The target was the carrier domain of polyketide synthase 37 from Dictyostelium discoideum: FDNDFYTKSIRGMLCDILELKDKDLNNTVSFSDYGLDSLLSSELSNTIQKNFSILIPSLTLVDNSTINSTVELIKNKL

The starting binder was a nanobody (VHH): QGQLVESGGGLVQPGGSLRLSCADAGSTFGIGQMAWYRQAPGKERELVARILSVGVLDYADFVKGRFTISRDNAKSTLYLQMNSLKPEDTAMYYCARLEAGGYNPYYYWGQGTRVTVSA

Computed backbone of the complex, before any changes:
Amino acid sequence: FDNDFYTKSIRGMLCDILELKDKDLNNTVSFSDYGLDSLLSSELSNTIQKNFSILIPSLTLVDNSTINSTVELIKNKL
Amino acid sequence: QGQLVESGGGLVQPGGSLRLSCADAGSTFGIGQMAWYRQAPGKERELVARILSVGVLDYADFVKGRFTISRDNAKSTLYLQMNSLKPEDTAMYYCARLEAGGYNPYYYWGQGTRVTVSA
Repeated sequence: FDNDFYTKSIRGMLCDILELKDKDLNNTVSFSDYGLDSLLSSELSNTIQKNFSILIPSLTLVDNSTINSTVELIKNKL
Repeated sequence: QGQLVESGGGLVQPGGSLRLSCADAGSTFGIGQMAWYRQAPGKERELVARILSVGVLDYADFVKGRFTISRDNAKSTLYLQMNSLKPEDTAMYYCARLEAGGYNPYYYWGQGTRVTVSA
């Protein structure tokens, strides 16, 4: 299977939630640097849970999470 | 609740096409990951294609360019368009919805539809 599927998935969720284009995302930049706040982080947490059945607390996402760290967390739970 | 019902399987010659449908009677269609799996006799189920709520797609390497997953949220229906079918595509094809569970994610499965590709 495509090893970057999870990366594409998290990038797609961010584009949808933050109204960004894929080209504007960097996999190592924190979500808070893209403007993810407490409300939007709850939406991201919920979308991740619905698509992967993995609960990542919204506070974790807004604190220090990046696309790479979130993908690694998801892969470790699967 | 949320039974998945596949249809569209059948007997087809090599090189032919089939379109599989999966009707989701539940109210949670399109909210999470959905997928098509297949199982040939004596083999384990294997992922064919998957689609996320945000439209991200993934295909198994053996599919490359032959199959297309899609969904129609208004009809609560998942599709698999299968082209250029080969005898090795012969299998039961299952629609699946990933259930949001606490500790243990699991797929909710349909009953399957049979695809037979033979000369």

Residues are numbered sequentially along each chain, not by an antibody scheme. The site spanned two largely helical stretches of the target. One ran from F1 to D16 and presented the aromatic rings of F1 and F5, chiefly to CDR2 and the nearby framework. The other ran from T47 to S53 and met all three CDRs. All effects on binding described here came from structure prediction, and neither they nor the structures were measured in a laboratory.

The first variant, S53D/L57T in CDR2, sent computed binding sharply up. Binder D53 kept the hydrogen bonds that serine had made to target N51, while T57 only grazed target F5, where leucine had grazed F5 and K8. In CDR3, A100 settled against target K50 and S53, and E99 lost its backbone hydrogen bond to target S53. Neither mutation could be credited alone, and both entered the baseline.

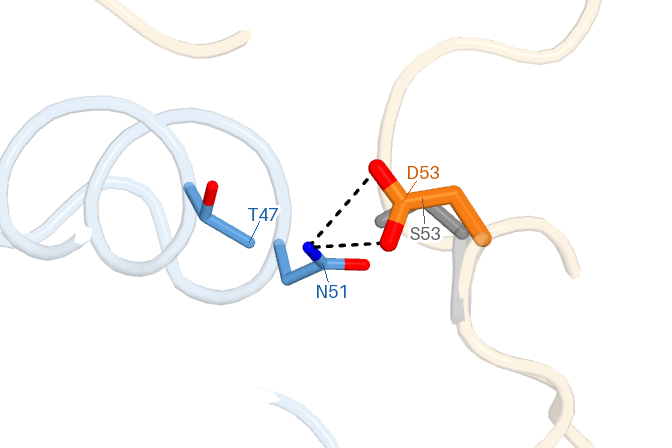
S53D beside target T47 and N51, with the old side chain in gray, the new one in orange and target residues in blue. These views use one predicted model apiece and draw its polar contacts as dashes; the text counts only contacts that most of the models share.

With D58I/G101S, in CDR2 and CDR3, computed binding fell steeply, and the binder could not be placed reliably. Its D58 had rested against target F1 and F5 and hydrogen-bonded to the backbone of D2, a bond that an isoleucine side chain cannot make. Binder G101 had merely brushed target Q49, so D58I seemed the likelier cause, although the pair did not establish this.

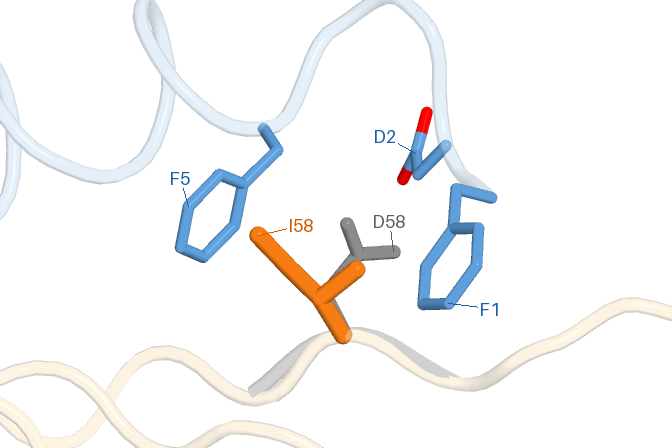
D58I near target F1, D2 and F5, with the variant laid onto the baseline's pose.

I31T/Y59R, in CDR1 and CDR2, left computed binding about the same and was not retained. Binder I31 had leaned on target K50, whereas threonine found no lasting partner. R59 stayed peripheral, skimming target F1 and D2, and binder L98 gained contact with target N51. The I31 contact appeared dispensable, unless the other changes offset its loss.

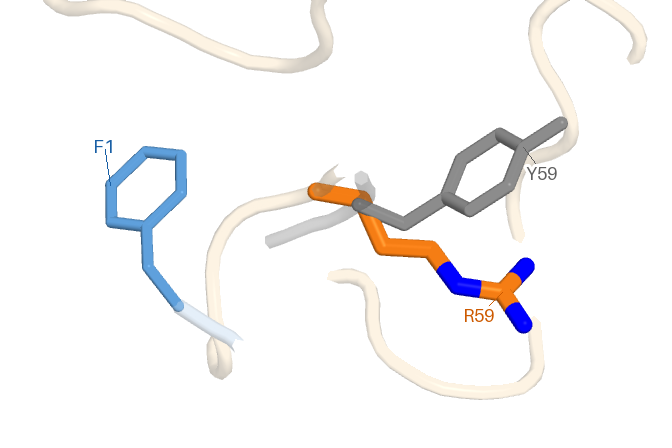
Y59R beside target F1.

G32R in CDR1 drove computed binding far down, leaving no dependable pose. The glycine had lain just within reach of target K50 and N51. A long, positive side chain may have lacked room there, or the loop may have needed glycine's backbone freedom.

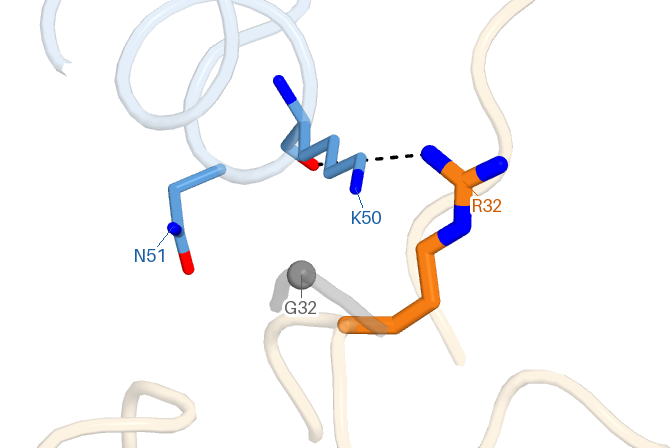
G32R with target K50 and N51.

After V56S in CDR2, computed binding dropped sharply. Valine had nestled against target F5, K8 and S9, and with serine the arrangement of the complex became uncertain. A small hydroxyl group was probably a poor substitute for nonpolar surface beside an aromatic ring and a lysine's hydrocarbon stem.

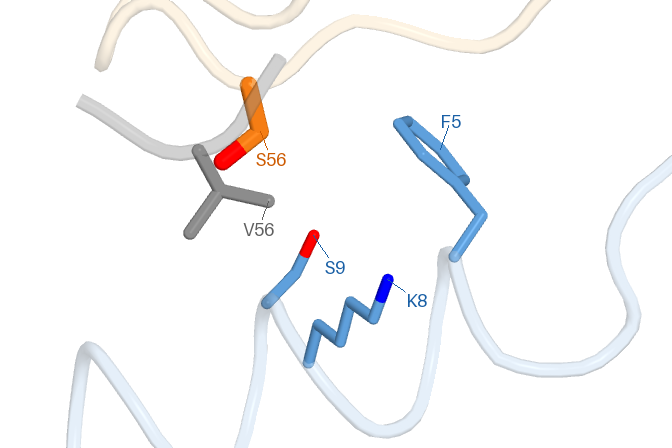
V56S facing target F5, K8 and S9.

D53S/L98Y lowered computed binding. The restored CDR2 serine preserved the hydrogen bonds to target N51. In CDR3, where leucine had touched target F52, tyrosine spread across N51, F52 and S53 and hydrogen-bonded to the F52 backbone. Binder V54 also reached target D16, but binder Q33 stopped packing against target N51. The added contacts thus brought no net benefit, and the two mutations' effects could not be separated.

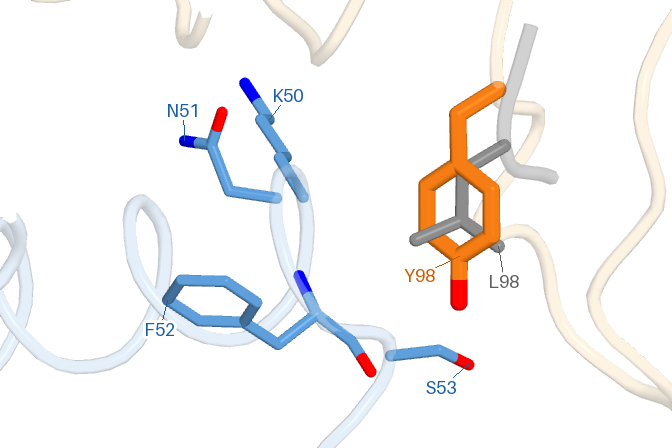
L98Y alongside target K50, N51, F52 and S53.

For P105N in CDR3, computed binding was essentially unchanged, and the baseline kept its proline. That ring had sat against target S53, whereas asparagine only skirted target F52 and S53. Binder A100 also lost its contact with target S53, suggesting that packing at this edge of the site contributed little.

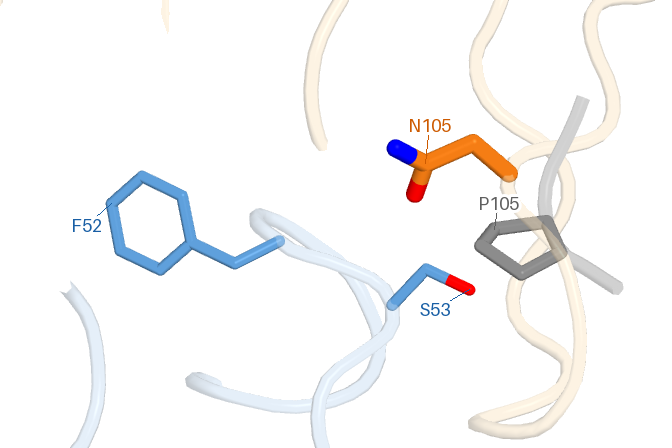
P105N near target F52 and S53.

R50Y in CDR2 brought a large fall in computed binding and yielded no trustworthy pose. Arginine had lain against target F5. Although tyrosine can pair well with phenylalanine, its broad, rigid ring may not have fitted a space occupied by a flexible chain.

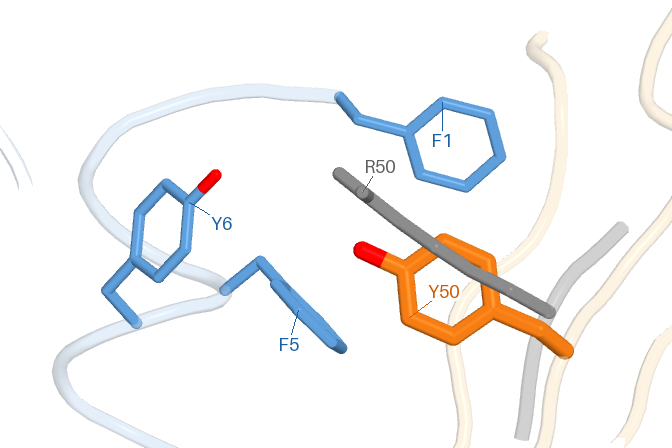
R50Y with target F1, F5 and Y6.

With Q33L/A100S, in CDR1 and CDR3, computed binding went far down and the binder's position was unresolved. Its Q33 had engaged target N51 through packing and through both backbone and side-chain hydrogen bonds, while A100 had rested on target K50 and S53. Leucine removed a hydrogen-bonding amide and serine made a small nonpolar contact polar, so either could have contributed.

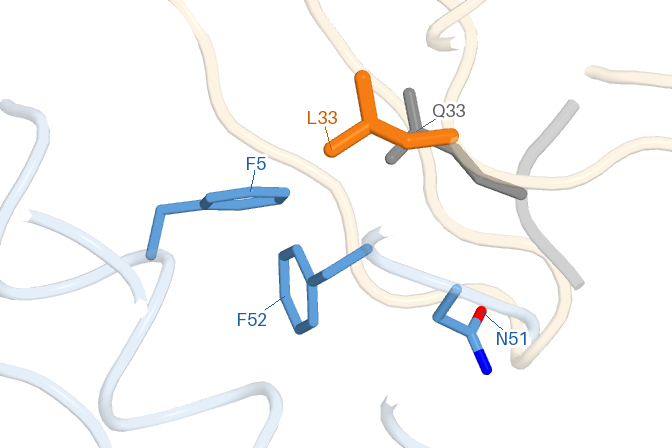
Q33L beside target F5, N51 and F52.

The CDR2 pair L52Q/Y59W cut computed binding severely. Binder L52 had bridged the two stretches of the site, touching target F5, S9, N51 and F52. Glutamine retained F5 and N51 and hydrogen-bonded to S9, but lost F52. Binder W59 remained marginal, and A100 parted from target S53. Placing a polar amide between aromatic rings was a plausible cost, though it was not tested alone.

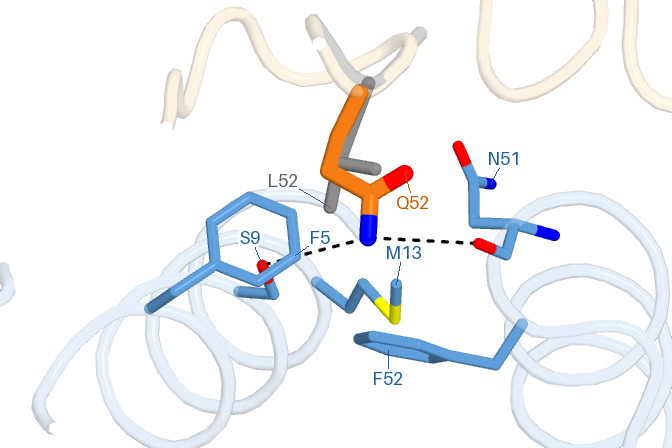
L52Q among target F5, S9, M13, N51 and F52.

D53T in CDR2 took computed binding steeply down. Threonine kept the hydrogen bonds to target N51 and added packing against it. However, binder Q33 lost its backbone bond to that asparagine, and A100 withdrew from target K50 and S53. Branching close to the backbone may have shifted the neighbouring loops out of register.

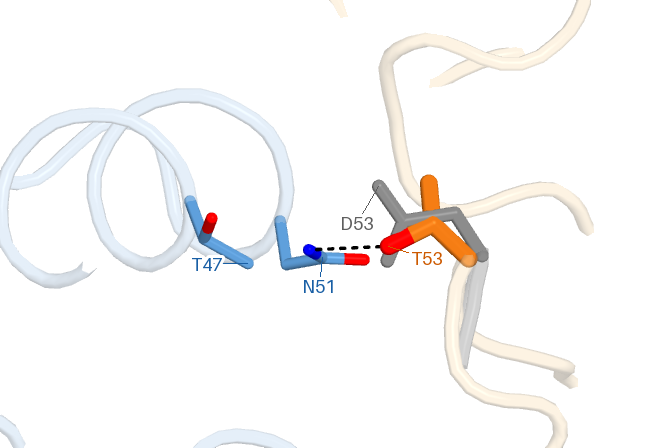
D53T next to target T47 and N51.

When V56A was introduced in CDR2, computed binding fell heavily and no reliable complex emerged. Alanine is nonpolar but lacks the branches with which valine met target F5, K8 and S9. Together with V56S, this suggested that the position needed bulk, and that avoiding polarity was not enough.

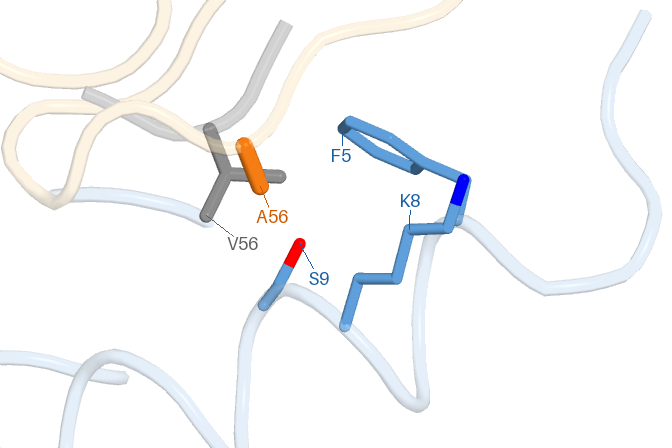
V56A opposite target F5, K8 and S9.

G32D in CDR1 produced a sharp decline in computed binding. Aspartate might have complemented target K50, which the glycine had brushed along with N51, yet the binder had no well-defined placement. Since both charges fared badly here, limited space or backbone geometry was a better explanation than electrostatics.

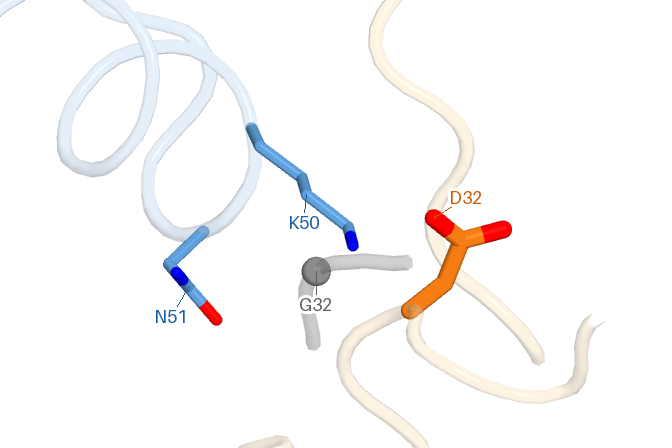
G32D beside target K50 and N51.

With G101E in CDR3, computed binding went down. Glycine had lightly touched target Q49, while glutamate made no consistent contact. Binder E99 regained its backbone bond to target S53, but A100 left target K50 and S53, and binder L52 left target F52. The mutation probably acted indirectly, by reshaping the loop.

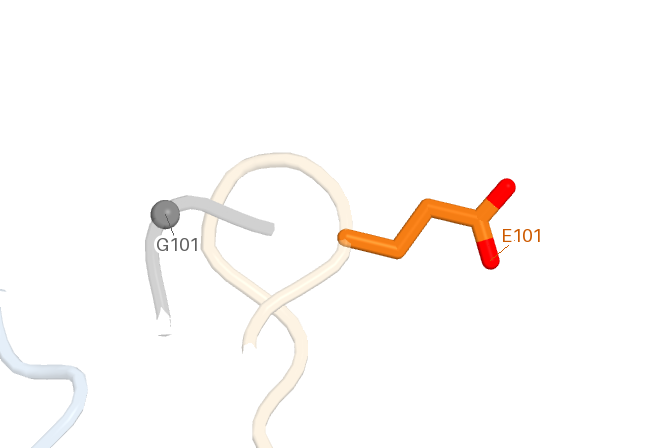
G101E with the old binder laid onto the new pose and no target residue close enough to be drawn.

R50L in CDR2 reduced computed binding. Leucine kept arginine's contact with target F5 and added F1. Nearby, however, binder D58 and D61 lost their hydrogen bonds to the backbones of target D2 and F1, respectively, and binder A60 came away from F1. Arginine may have helped to organize this acidic part of the binder, a role that extra hydrophobic contact could not fill.

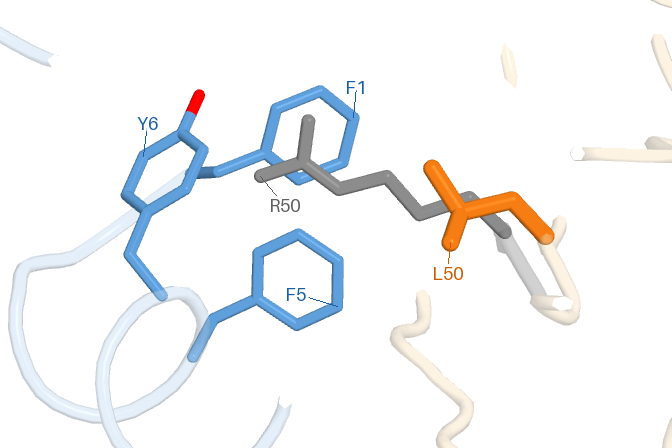
R50L near target F1, F5 and Y6.

Q33V in CDR1 sent computed binding far down and left the pose in doubt. Valine is shorter than glutamine and has no amide to offer the backbone of target N51. This single mutation showed that binder Q33 mattered in its own right and, like the leucine variant, was consistent with a need for polar reach.

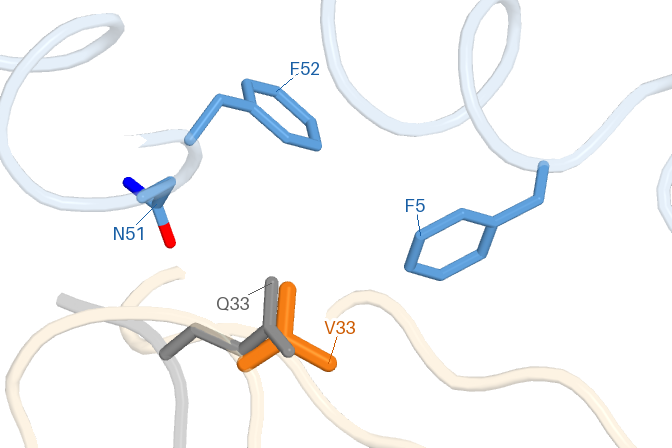
Q33V with target F5, N51 and F52.

With L52I in CDR2, computed binding rose sharply, and the variant became the baseline. Isoleucine held on to target S9, N51 and F52 but gave up F5. Meanwhile, binder D53 packed against target N51 and binder V54 reached target D16. Because leucine and isoleucine are nonpolar isomers, the gain probably came from shape, perhaps through better seating of the loop.

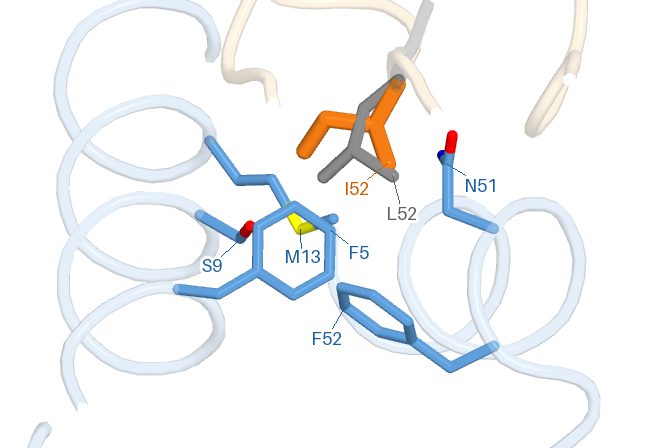
L52I among target F5, S9, M13, N51 and F52.

On this baseline, D53S in CDR2 moved computed binding up and was carried forward. Serine shed aspartate's packing against target N51 but kept the hydrogen bonds, and binder I52 gained contact with target F5. The smaller residue may have let its neighbour settle more fully. The result also hinted that L57T had driven the gain from S53D/L57T, although the backgrounds differed and L57T was never examined alone.

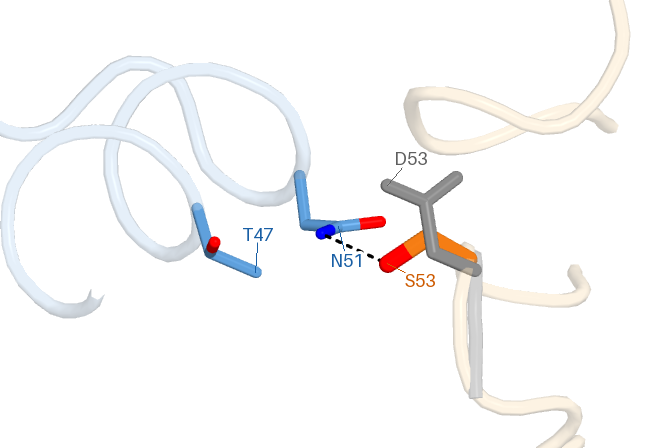
D53S beside target T47 and N51.

D58I in CDR2 caused computed binding to drop steeply, with no credible pose. Aspartate had combined packing against target F1 and F5 with a hydrogen bond to the D2 backbone. Isoleucine was damaging even without G101S, suggesting that this position needed a polar anchor despite its aromatic surroundings.

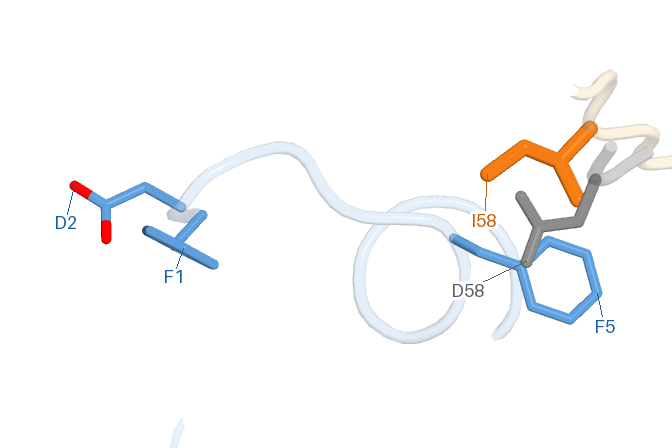
D58I with target F1, D2 and F5.

The best design overall differed from the start by L52I/L57T, with far higher computed binding and a confidently predicted interface: QGQLVESGGGLVQPGGSLRLSCADAGSTFGIGQMAWYRQAPGKERELVARIISVGVTDYADFVKGRFTISRDNAKSTLYLQMNSLKPEDTAMYYCARLEAGGYNPYYYWGQGTRVTVSA

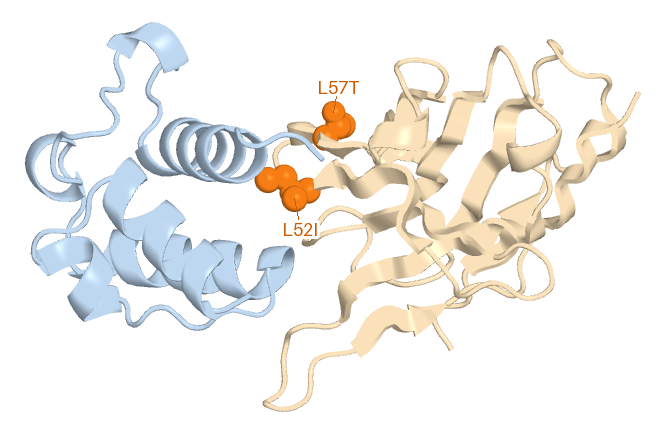
The final complex, with the target in pale blue, the binder in pale orange and the L52I/L57T side chains as orange spheres.

Taken together, the predictions favored a binder that hydrogen-bonded to target N51, covered the nonpolar surface around F5 and F52, and anchored the backbone at F1 and D2. Target N51 was best served by glutamine at binder position 33 and, alongside I52, a small serine at 53. The nonpolar surface suited branched aliphatic residues, with isoleucine at binder position 52 bridging both stretches and valine at 56 covering target F5, K8 and S9. The start of the target chain was held by binder D58 and framework residues L47, A60 and D61, apparently supported by R50. Binder T57 belonged to the best design, although its slight contact explained no benefit.

On the binder, the predictions favored keeping glycine at 32 and, less strongly, at 101, while the mutations in I31T/Y59R and P105N were tolerated. They argued against shrinking V56, placing threonine at 53, exchanging Q33, R50 or D58 for hydrophobic or aromatic residues and, less certainly, making position 52 polar. A new contact was generally not worth disturbing the hydrogen bonds at target N51 or at the start of the target chain.